# Side-chain swaps in a minibinder for a short-chain dehydrogenase

The surface covered by this binder was a patch of short helices and neighboring loops on a short-chain dehydrogenase/oxidoreductase from Lactobacillaceae. It mixed greasy side chains with polar groups and exposed backbone. An 80-residue minibinder lay across it, mainly through its first and third helices.

Target sequence: MKNIVITGGTSGVGLAIARDLAASGHRLIIVGRNLVRGESVANTLGNNTDFVAGDLTTDEGRRKVVNFIKKSMPMIDVLFLSAGIYPKSSTENIQANLTSHYYLTKSLEDRLAGGRILIVTGSPTAIQCLPINSGQQTVLQRSAWILTHKTLLMTYLSHQLHSKRISVNSFFPGDVNSRLMPYTMGLSNQKVPVGKILALSPSFDGVTGRFFDENGQEILLNQSKYNYNQAQINLSKYFQ

Starting binder: SNPGLRNDMAVLHYKLEQGIKAVENYGLIDVGKRVAAEVEAFLEDYDNADLSDDPDLDTYNEGAEVLKEVLQELKDAAGL

Predicted complex (target, then binder):
Amino acid sequence: MKNIVITGGTSGVGLAIARDLAASGHRLIIVGRNLVRGESVANTLGNNTDFVAGDLTTDEGRRKVVNFIKKSMPMIDVLFLSAGIYPKSSTENIQANLTSHYYLTKSLEDRLAGGRILIVTGSPTAIQCLPINSGQQTVLQRSAWILTHKTLLMTYLSHQLHSKRISVNSFFPGDVNSRLMPYTMGLSNQKVPVGKILALSPSFDGVTGRFFDENGQEILLNQSKYNYNQAQINLSKYFQ
Amino acid sequence: SNPGLRNDMAVLHYKLEQGIKAVENYGLIDVGKRVAAEVEAFLEDYDNADLSDDPDLDTYNEGAEVLKEVLQELKDAAGL
């Protein structure tokens, strides 16, 4: 039985992962903003799943979530950073989709020794071809921006936390919505099986700084684009 | 939600921006035509898709409108 924290665990990718892990009998804390939905989801997932409500974009919301987690879990085996929103502005994008992950990780790192951090990013094509500096004027530019910056965040944290024996990897959760487009025919499911694989398989012991597709296969990152120096250059201005 | 759909739209948007630059800076009209055709094919598939039950439909529609706007900019630059 593993101690697992899932941000964004009440909907979408995070919920699909939470279902798989709860079905395997693991201890879960799911994090979300909506108390009624979150408690309903936790009840559905079973007695080993608890919910905590908190706005991870604020110091107060993070403090509440961190205090709840630390009271319940002396050690965290896996932290899923699956929370995110479709942002209406660059400020909202940075706060909800980037810095909230960083600050939550920093607040929990003393409980993550020997553990795994798993960051939801994007498709191999998107990660390979999108530029770091996409701009943030449109919803599509903000989507591109966060995909590259979450990959930089993974790179940054992997380096920063290596001495604490905390692994940090990112992954594409796959298409969860099917044959609606010709290019997704034959892929129609509401499951994210890669989450459980990356969380639990011993083959990922000591593996850090890597990116995986929806099947758990490593996709090699462009090292000139995604390295610690580039992560420092592009991310440090957002952190205190 | 469909993470792949959102990612694909972001990639197409980037391709449109690169296509506009190729046409405007280097006169590469054939590159512009190929990018326009790729995005038009995607938008046709998108317009025919049944996403009515997807909770992210409004966001996908906003993304599709952005693609349509930038596609028109490319077509104007390329004389299409």

The binder's first helix ran from the target's Asp175, past Ser123 and Ala126, to Leu130 and Leu140. Its third helix covered the target's Tyr86 and the stretch from Thr138 to Leu140.

All structures and changes in binding came from computation, and none was checked by experiment. Each trial made one swap in the parent, meaning the best design up to that point.

## 1. N2R

N2R was predicted to make binding stronger. Asn2, in the loop before the binder's first helix, had only grazed the target's Asp175, Val176 and Asn177. Arginine lay against Asp175 and Leu187, probably helped by its reach and by a positive charge suited to an acidic neighbor. The binder's Tyr14 also gained contact with the target's Cys129, and its Asp54 with Leu187. This design became the parent.

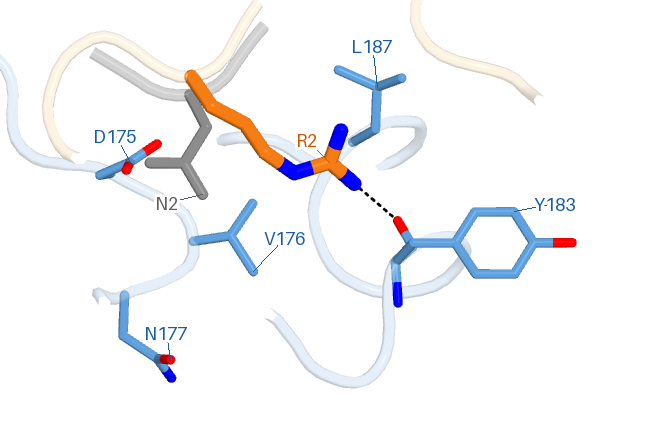
N2R near the target's Asp175, Asn177 and Leu187, with the old side chain gray, the new one orange and target residues blue. The close-ups each come from a single predicted structure, whose polar contacts are dashed; the text goes by what most predictions agree on, which may be fewer bonds.

## 2. D54S

Swapping in D54S left a weaker predicted binder. The binder's loop residue Asp54 had rested on the target's Leu187, whereas serine, perhaps too short, found no lasting partner. A hydrogen bond from the binder's Arg6 to the target's Ser143 also disappeared. The parent was kept.

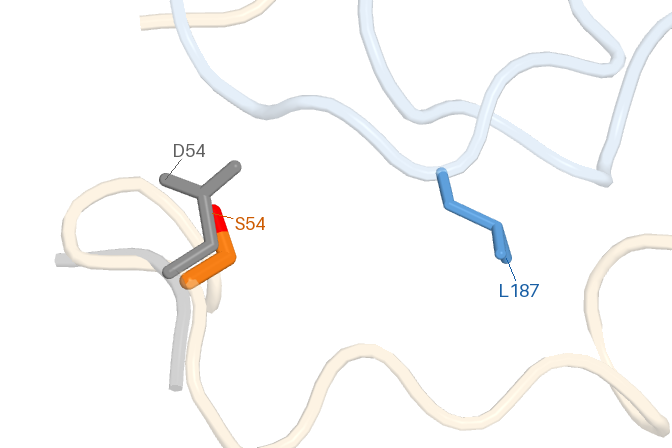
D54S with the target's Leu187.

## 3. M9F

What M9F produced was weaker modelled binding. Both side chains met the target's Leu140 from the first helix, and the binder's Tyr60 gained contact with the target's Tyr86. However, the binder's Arg2, Tyr14 and Glu17 lost their respective links to Asp175, Cys129 and Gln141. The rigid ring may have disturbed how the helix sat. Met9 stayed.

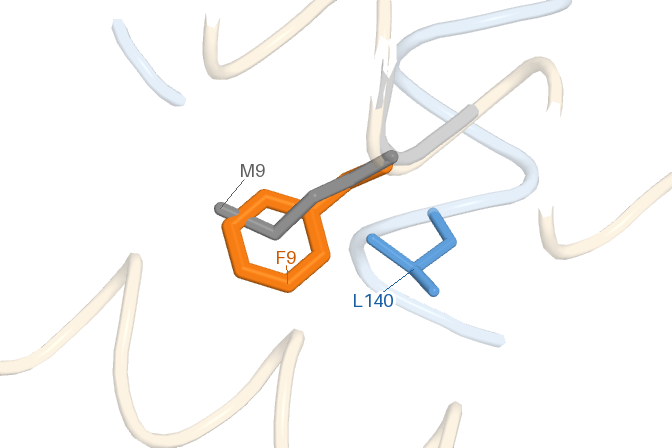
M9F with the target's Leu140.

## 4. D8N

With D8N in place, the target was predicted to be engaged far worse than by the parent. Asp8, in the binder's first helix, had only brushed the target's Ser178, yet the variant could not be placed reliably on the target. The swap kept the size and removed the charge, so the charge may have mattered, but that faint contact did not explain the loss. The swap was dropped.

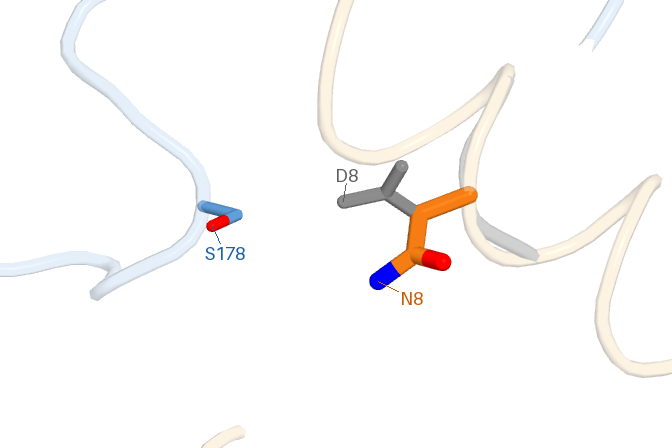
D8N laid onto the parent's pose, with the target's Ser178.

## 5. M9L

M9L made predicted binding about the same. The binder's methionine had leaned on the target's Leu140, while leucine hardly reached it. Taken with M9F, this suggested that an aliphatic side chain suited the position better than a ring, and that close contact was not essential. The parent was unchanged.

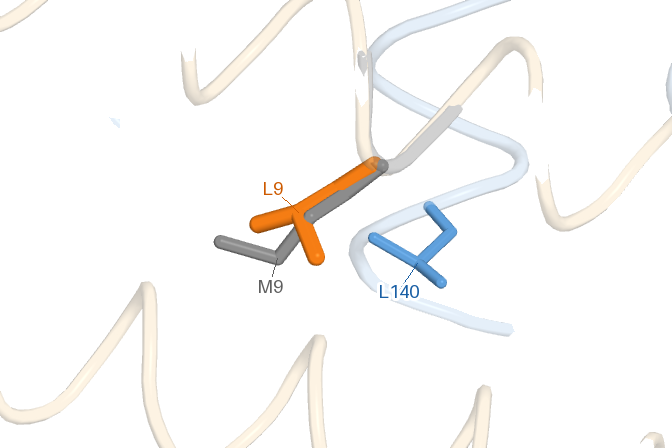
M9L with the target's Leu140.

## 6. L67Y

Swapping in L67Y left a far weaker binder in the prediction. Leu67, in the binder's third helix, had made a hydrophobic contact with the target's Leu140. With tyrosine, no dependable arrangement of the complex emerged. A larger ring with a polar tip may not have fitted there, and Leu67 was retained.

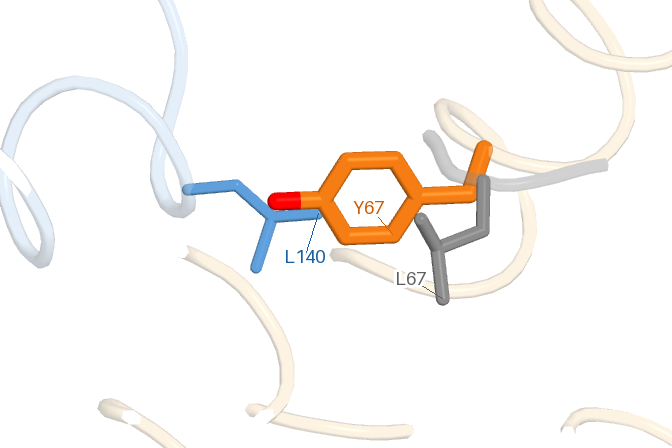
L67Y laid onto the parent's pose, with the target's Leu140.

## 7. D54Y

D54Y produced weaker computed binding. Like serine, tyrosine failed to hold the contact between this binder loop and the target's Leu187. The binder's nearby Asp56 also lost its hydrogen bond to the target's Tyr86. Since both a smaller and a larger residue fell short, length alone was a poor explanation, and aspartate may instead have helped shape the loop. It stayed.

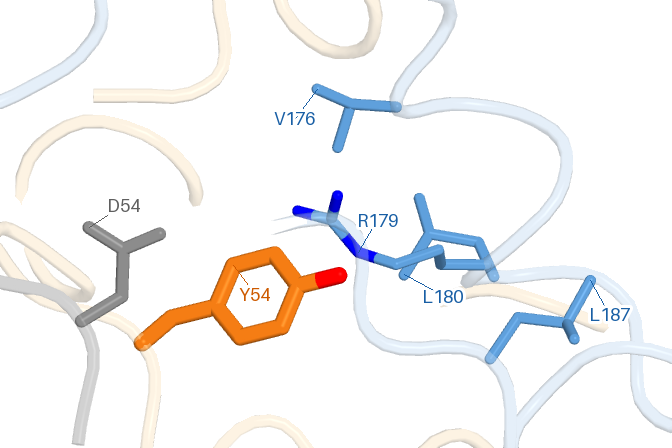
D54Y with the target's Val176, Arg179, Leu180 and Leu187.

## 8. P3V

With P3V in place, modelled engagement of the target was about as good as the parent's. At the start of the binder's first helix, proline had touched the target's Pro173 and Asp175, while valine touched Phe172 and Pro173. The binder lost Arg2's contact with Asp175, Arg6's hydrogen bond to Ser143 and Asp56's to Tyr86. The new hydrophobic contact may have offset these losses. The swap was not adopted.

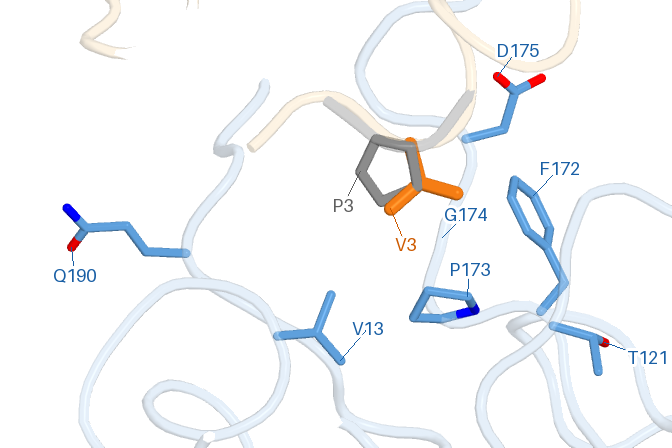
P3V near the target's Phe172, Pro173 and Asp175.

## 9. H13D

H13D strengthened predicted binding. His13, in the binder's first helix, had contacted the target's Leu140 and Gln141, and aspartate kept only Leu140. The gains lay elsewhere, at the target's Tyr183, which met the binder's Leu5 and Phe42 and formed a hydrogen bond with its Asp8. The binder's Arg2 lost contact with Asp175. Aspartate was no obvious partner for leucine, so the benefit was probably indirect. This design became the parent.

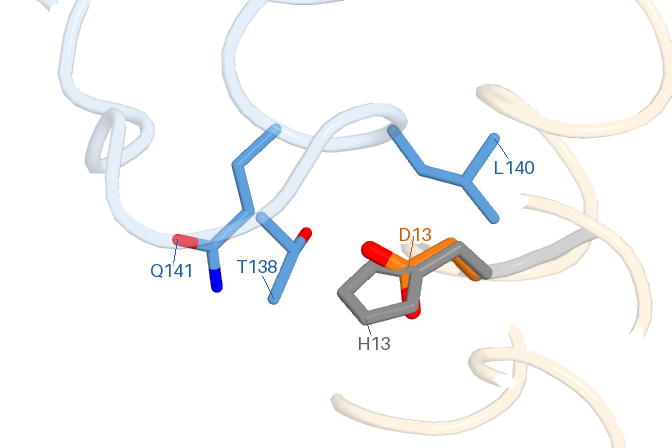
H13D with the target's Thr138, Leu140 and Gln141.

## 10. S1R

Swapping in S1R left a binder expected to be weaker. The binder's N-terminal serine had skimmed the target's Tyr86, Leu187 and Gln190. Arginine reached the target's Gly12 instead, while the binder's Pro3 came away from Pro173. Accommodating the long side chain may have displaced the start of the helix. Ser1 was kept.

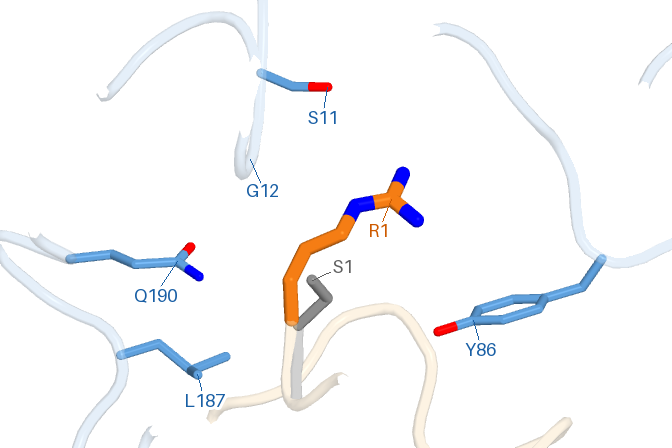
S1R near the target's Gly12, Tyr86, Leu187 and Gln190.

## 11. L5Y

What L5Y produced was much weaker predicted binding. Leu5, in the binder's first helix, had lain against the target's Tyr183. Tyrosine made no stable contact, and the binder shifted. Its Arg2 lost a hydrogen bond to the backbone of the target's Met185, Pro3 left Pro173, and Gly4 lost its backbone hydrogen bond to Asp175. The ring's bulk seemed to have unseated this end of the helix, and the swap was discarded.

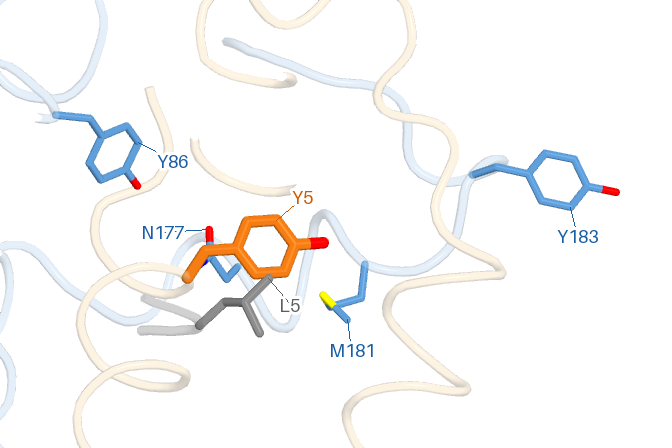
L5Y with the target's Tyr86, Asn177, Met181 and Tyr183.

## 12. R6Q

With R6Q in place, the target was predicted to be engaged better than by the parent. Arg6, in the binder's first helix, had pressed against the target's Tyr86 and Ser143 and formed a hydrogen bond with the serine. Glutamine kept that bond and the Tyr86 contact. The binder's Pro3, Tyr14 and Leu51 lost touch with Pro173, Cys129 and Tyr183, respectively, so added contacts could not explain the gain. A shorter, neutral side chain may have been easier to bury. This design became the parent.

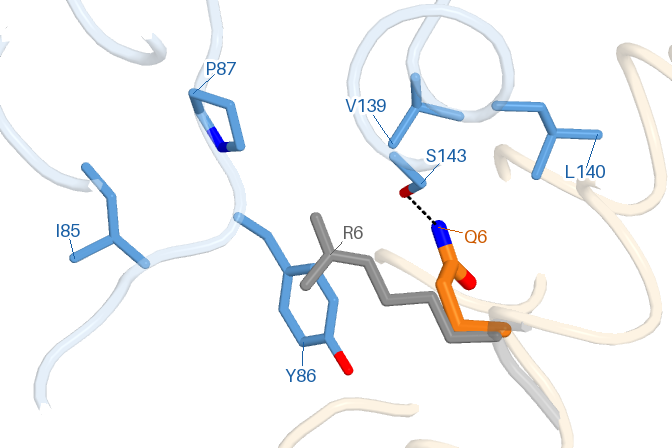
R6Q near the target's Tyr86, Leu140 and Ser143.

## 13. Q6M

Q6M made little difference to computed binding. The binder's methionine still met the target's Tyr86 but gave up the hydrogen bond to Ser143. That bond therefore seemed replaceable, and the result fitted a preference for an uncharged side chain of moderate length. Gln6 remained.

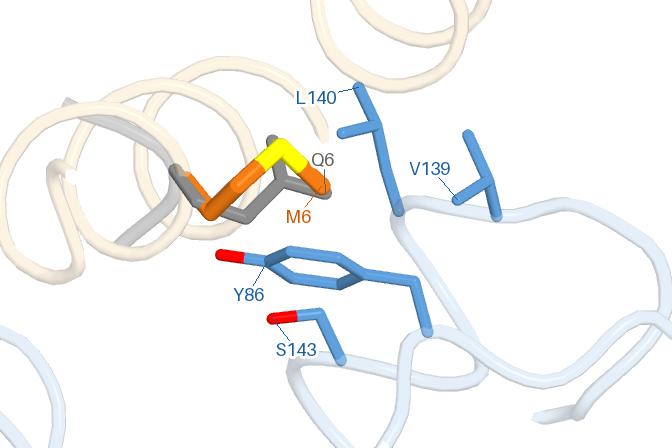
Q6M with the target's Tyr86, Val139, Leu140 and Ser143.

## 14. V66F

Swapping in V66F left a weaker modelled binder. From the binder's third helix, valine had fitted against the target's Thr138 and Leu140. Phenylalanine kept Thr138 but traded Leu140 for Val139, and the binder's Asn7 lost contact with the target's Ala126. The ring was probably too large to sit where valine had. The parent stood.

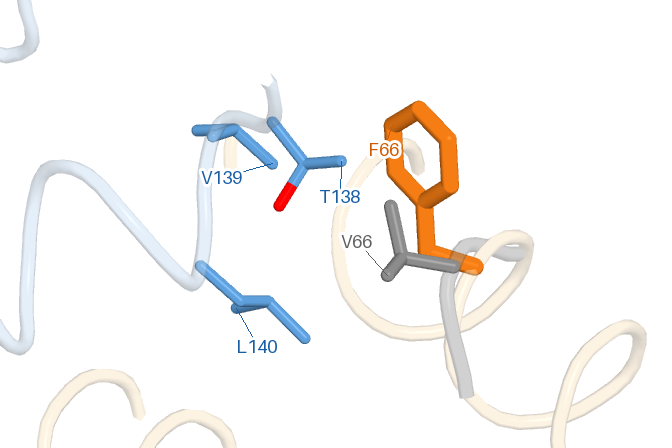
V66F with the target's Thr138, Val139 and Leu140.

## 15. T59I

T59I produced essentially unaltered predicted binding. Threonine and isoleucine, both branched close to the backbone, each rested on the target's Tyr86 from the binder's third helix, so the hydroxyl appeared dispensable. A new hydrogen bond between the backbones of the binder's Ser1 and the target's Val176 brought no clear benefit. The swap was not carried forward.

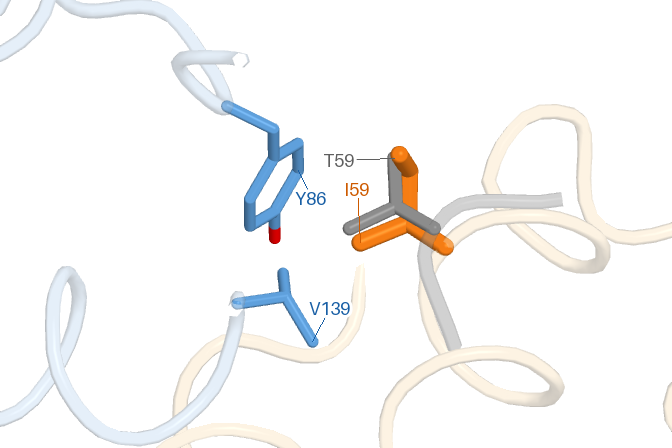
T59I with the target's Tyr86 and Val139.

## 16. G4R

With G4R in place, the target was engaged about as well as by the parent, according to the prediction. Arginine preserved the backbone hydrogen bond from the binder's first helix to the target's Asp175. It added contact with Phe172, as did the binder's Pro3, and a salt bridge to the target's Glu214. The cost of fixing a flexible, charged side chain in place may have cancelled those gains. Gly4 stayed.

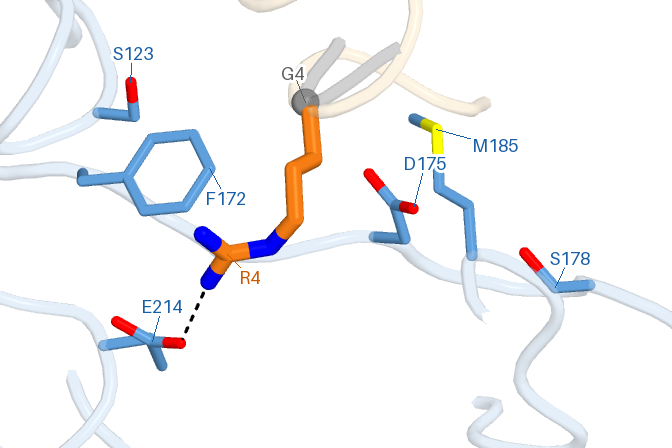
G4R near the target's Phe172, Asp175 and Glu214.

## 17. G4D

G4D made predicted binding far weaker. In place of glycine's backbone hydrogen bond, the binder now set a negative charge close to the target's Asp175, and it shifted position. Its Asn7 lost a hydrogen bond to the backbone of the target's Ser123, and Val11 left Thr125. Because the larger arginine had been tolerated, repulsion was a likelier cause than size. The swap was dropped.

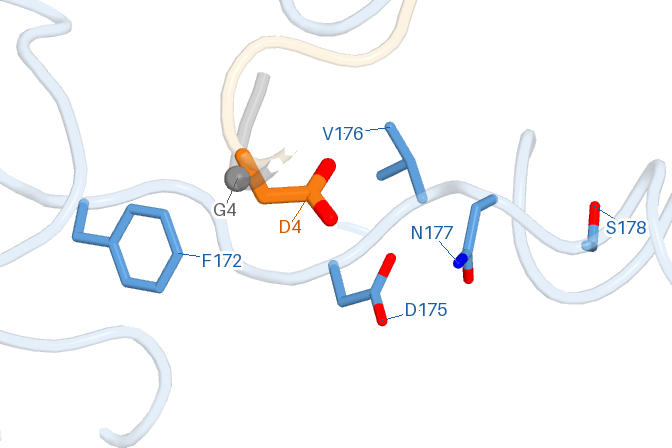
G4D near the target's Phe172, Asp175 and Asn177.

## 18. D13V

Swapping in D13V left a binder predicted to be much weaker. The binder's Asp13 had touched the target's Leu140, and valine might have seemed a natural partner for it, yet the variant gave no trustworthy bound structure. Histidine and aspartate had both allowed one, hinting that the position needed polarity or disliked valine's branching. The contacts could not settle this, and Asp13 was kept.

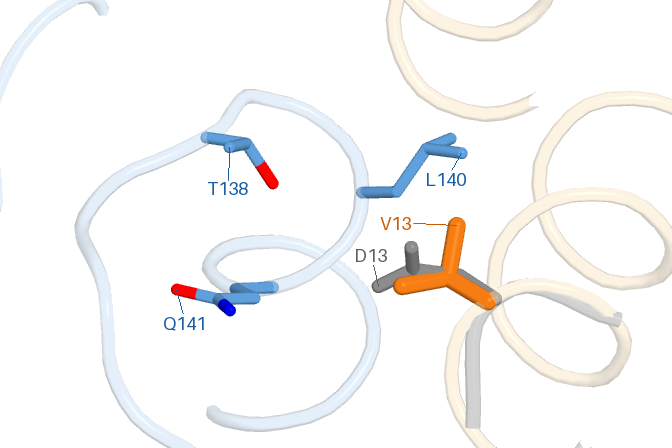
D13V laid onto the parent's pose, with the target's Thr138, Leu140 and Gln141.

## The resulting design

The best design carried N2R+R6Q+H13D. It was predicted to bind far better than the starting binder, and its interface was modelled with confidence.

Final binder: SRPGLQNDMAVLDYKLEQGIKAVENYGLIDVGKRVAAEVEAFLEDYDNADLSDDPDLDTYNEGAEVLKEVLQELKDAAGL

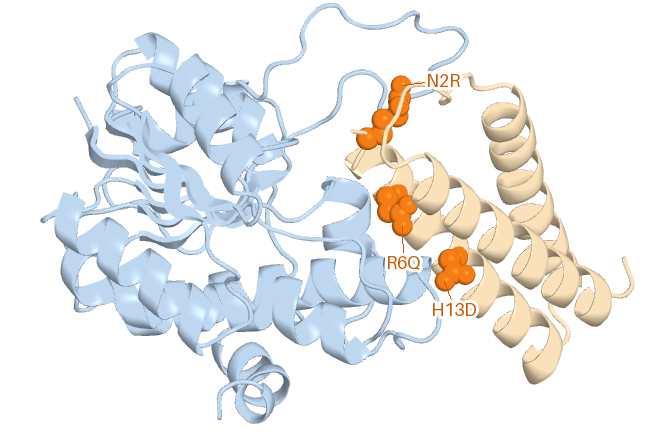
The whole final complex, with the target pale blue, the binder pale orange and the side chains that differ from the start as orange spheres.

## What the predictions favored for this target

The first helix carried much of the interface. At the target's acidic Asp175, the predictions favored arginine at binder position 2 and a backbone hydrogen bond from position 4, where glycine or arginine served and aspartate was strongly disfavored. Against the target's Tyr86, they favored neutral glutamine or methionine at binder position 6 and accepted threonine or isoleucine at 59.

Farther along, the binder's Asn7 bonded to the backbone of the target's Ser123, Ala10 met Ala144, and Val11 and Tyr14 covered the patch around Leu130. These contacts persisted, although the positions were never varied.

Around the target's Leu140, the predictions favored aliphatic binder residues: methionine or leucine at 9, valine at 66 and leucine at 67. Position 13 was the exception, doing best with aspartate. The binder's Asp8, Asp54, Leu5 and Ser1 were also better left alone, despite lacking firm target contacts in the final model.

The clearest things to avoid were negative charge at binder position 4, valine at 13, asparagine at 8 and added aromatic bulk. A ring lowered predicted binding wherever one was introduced, at positions 5, 9, 54, 66 and 67.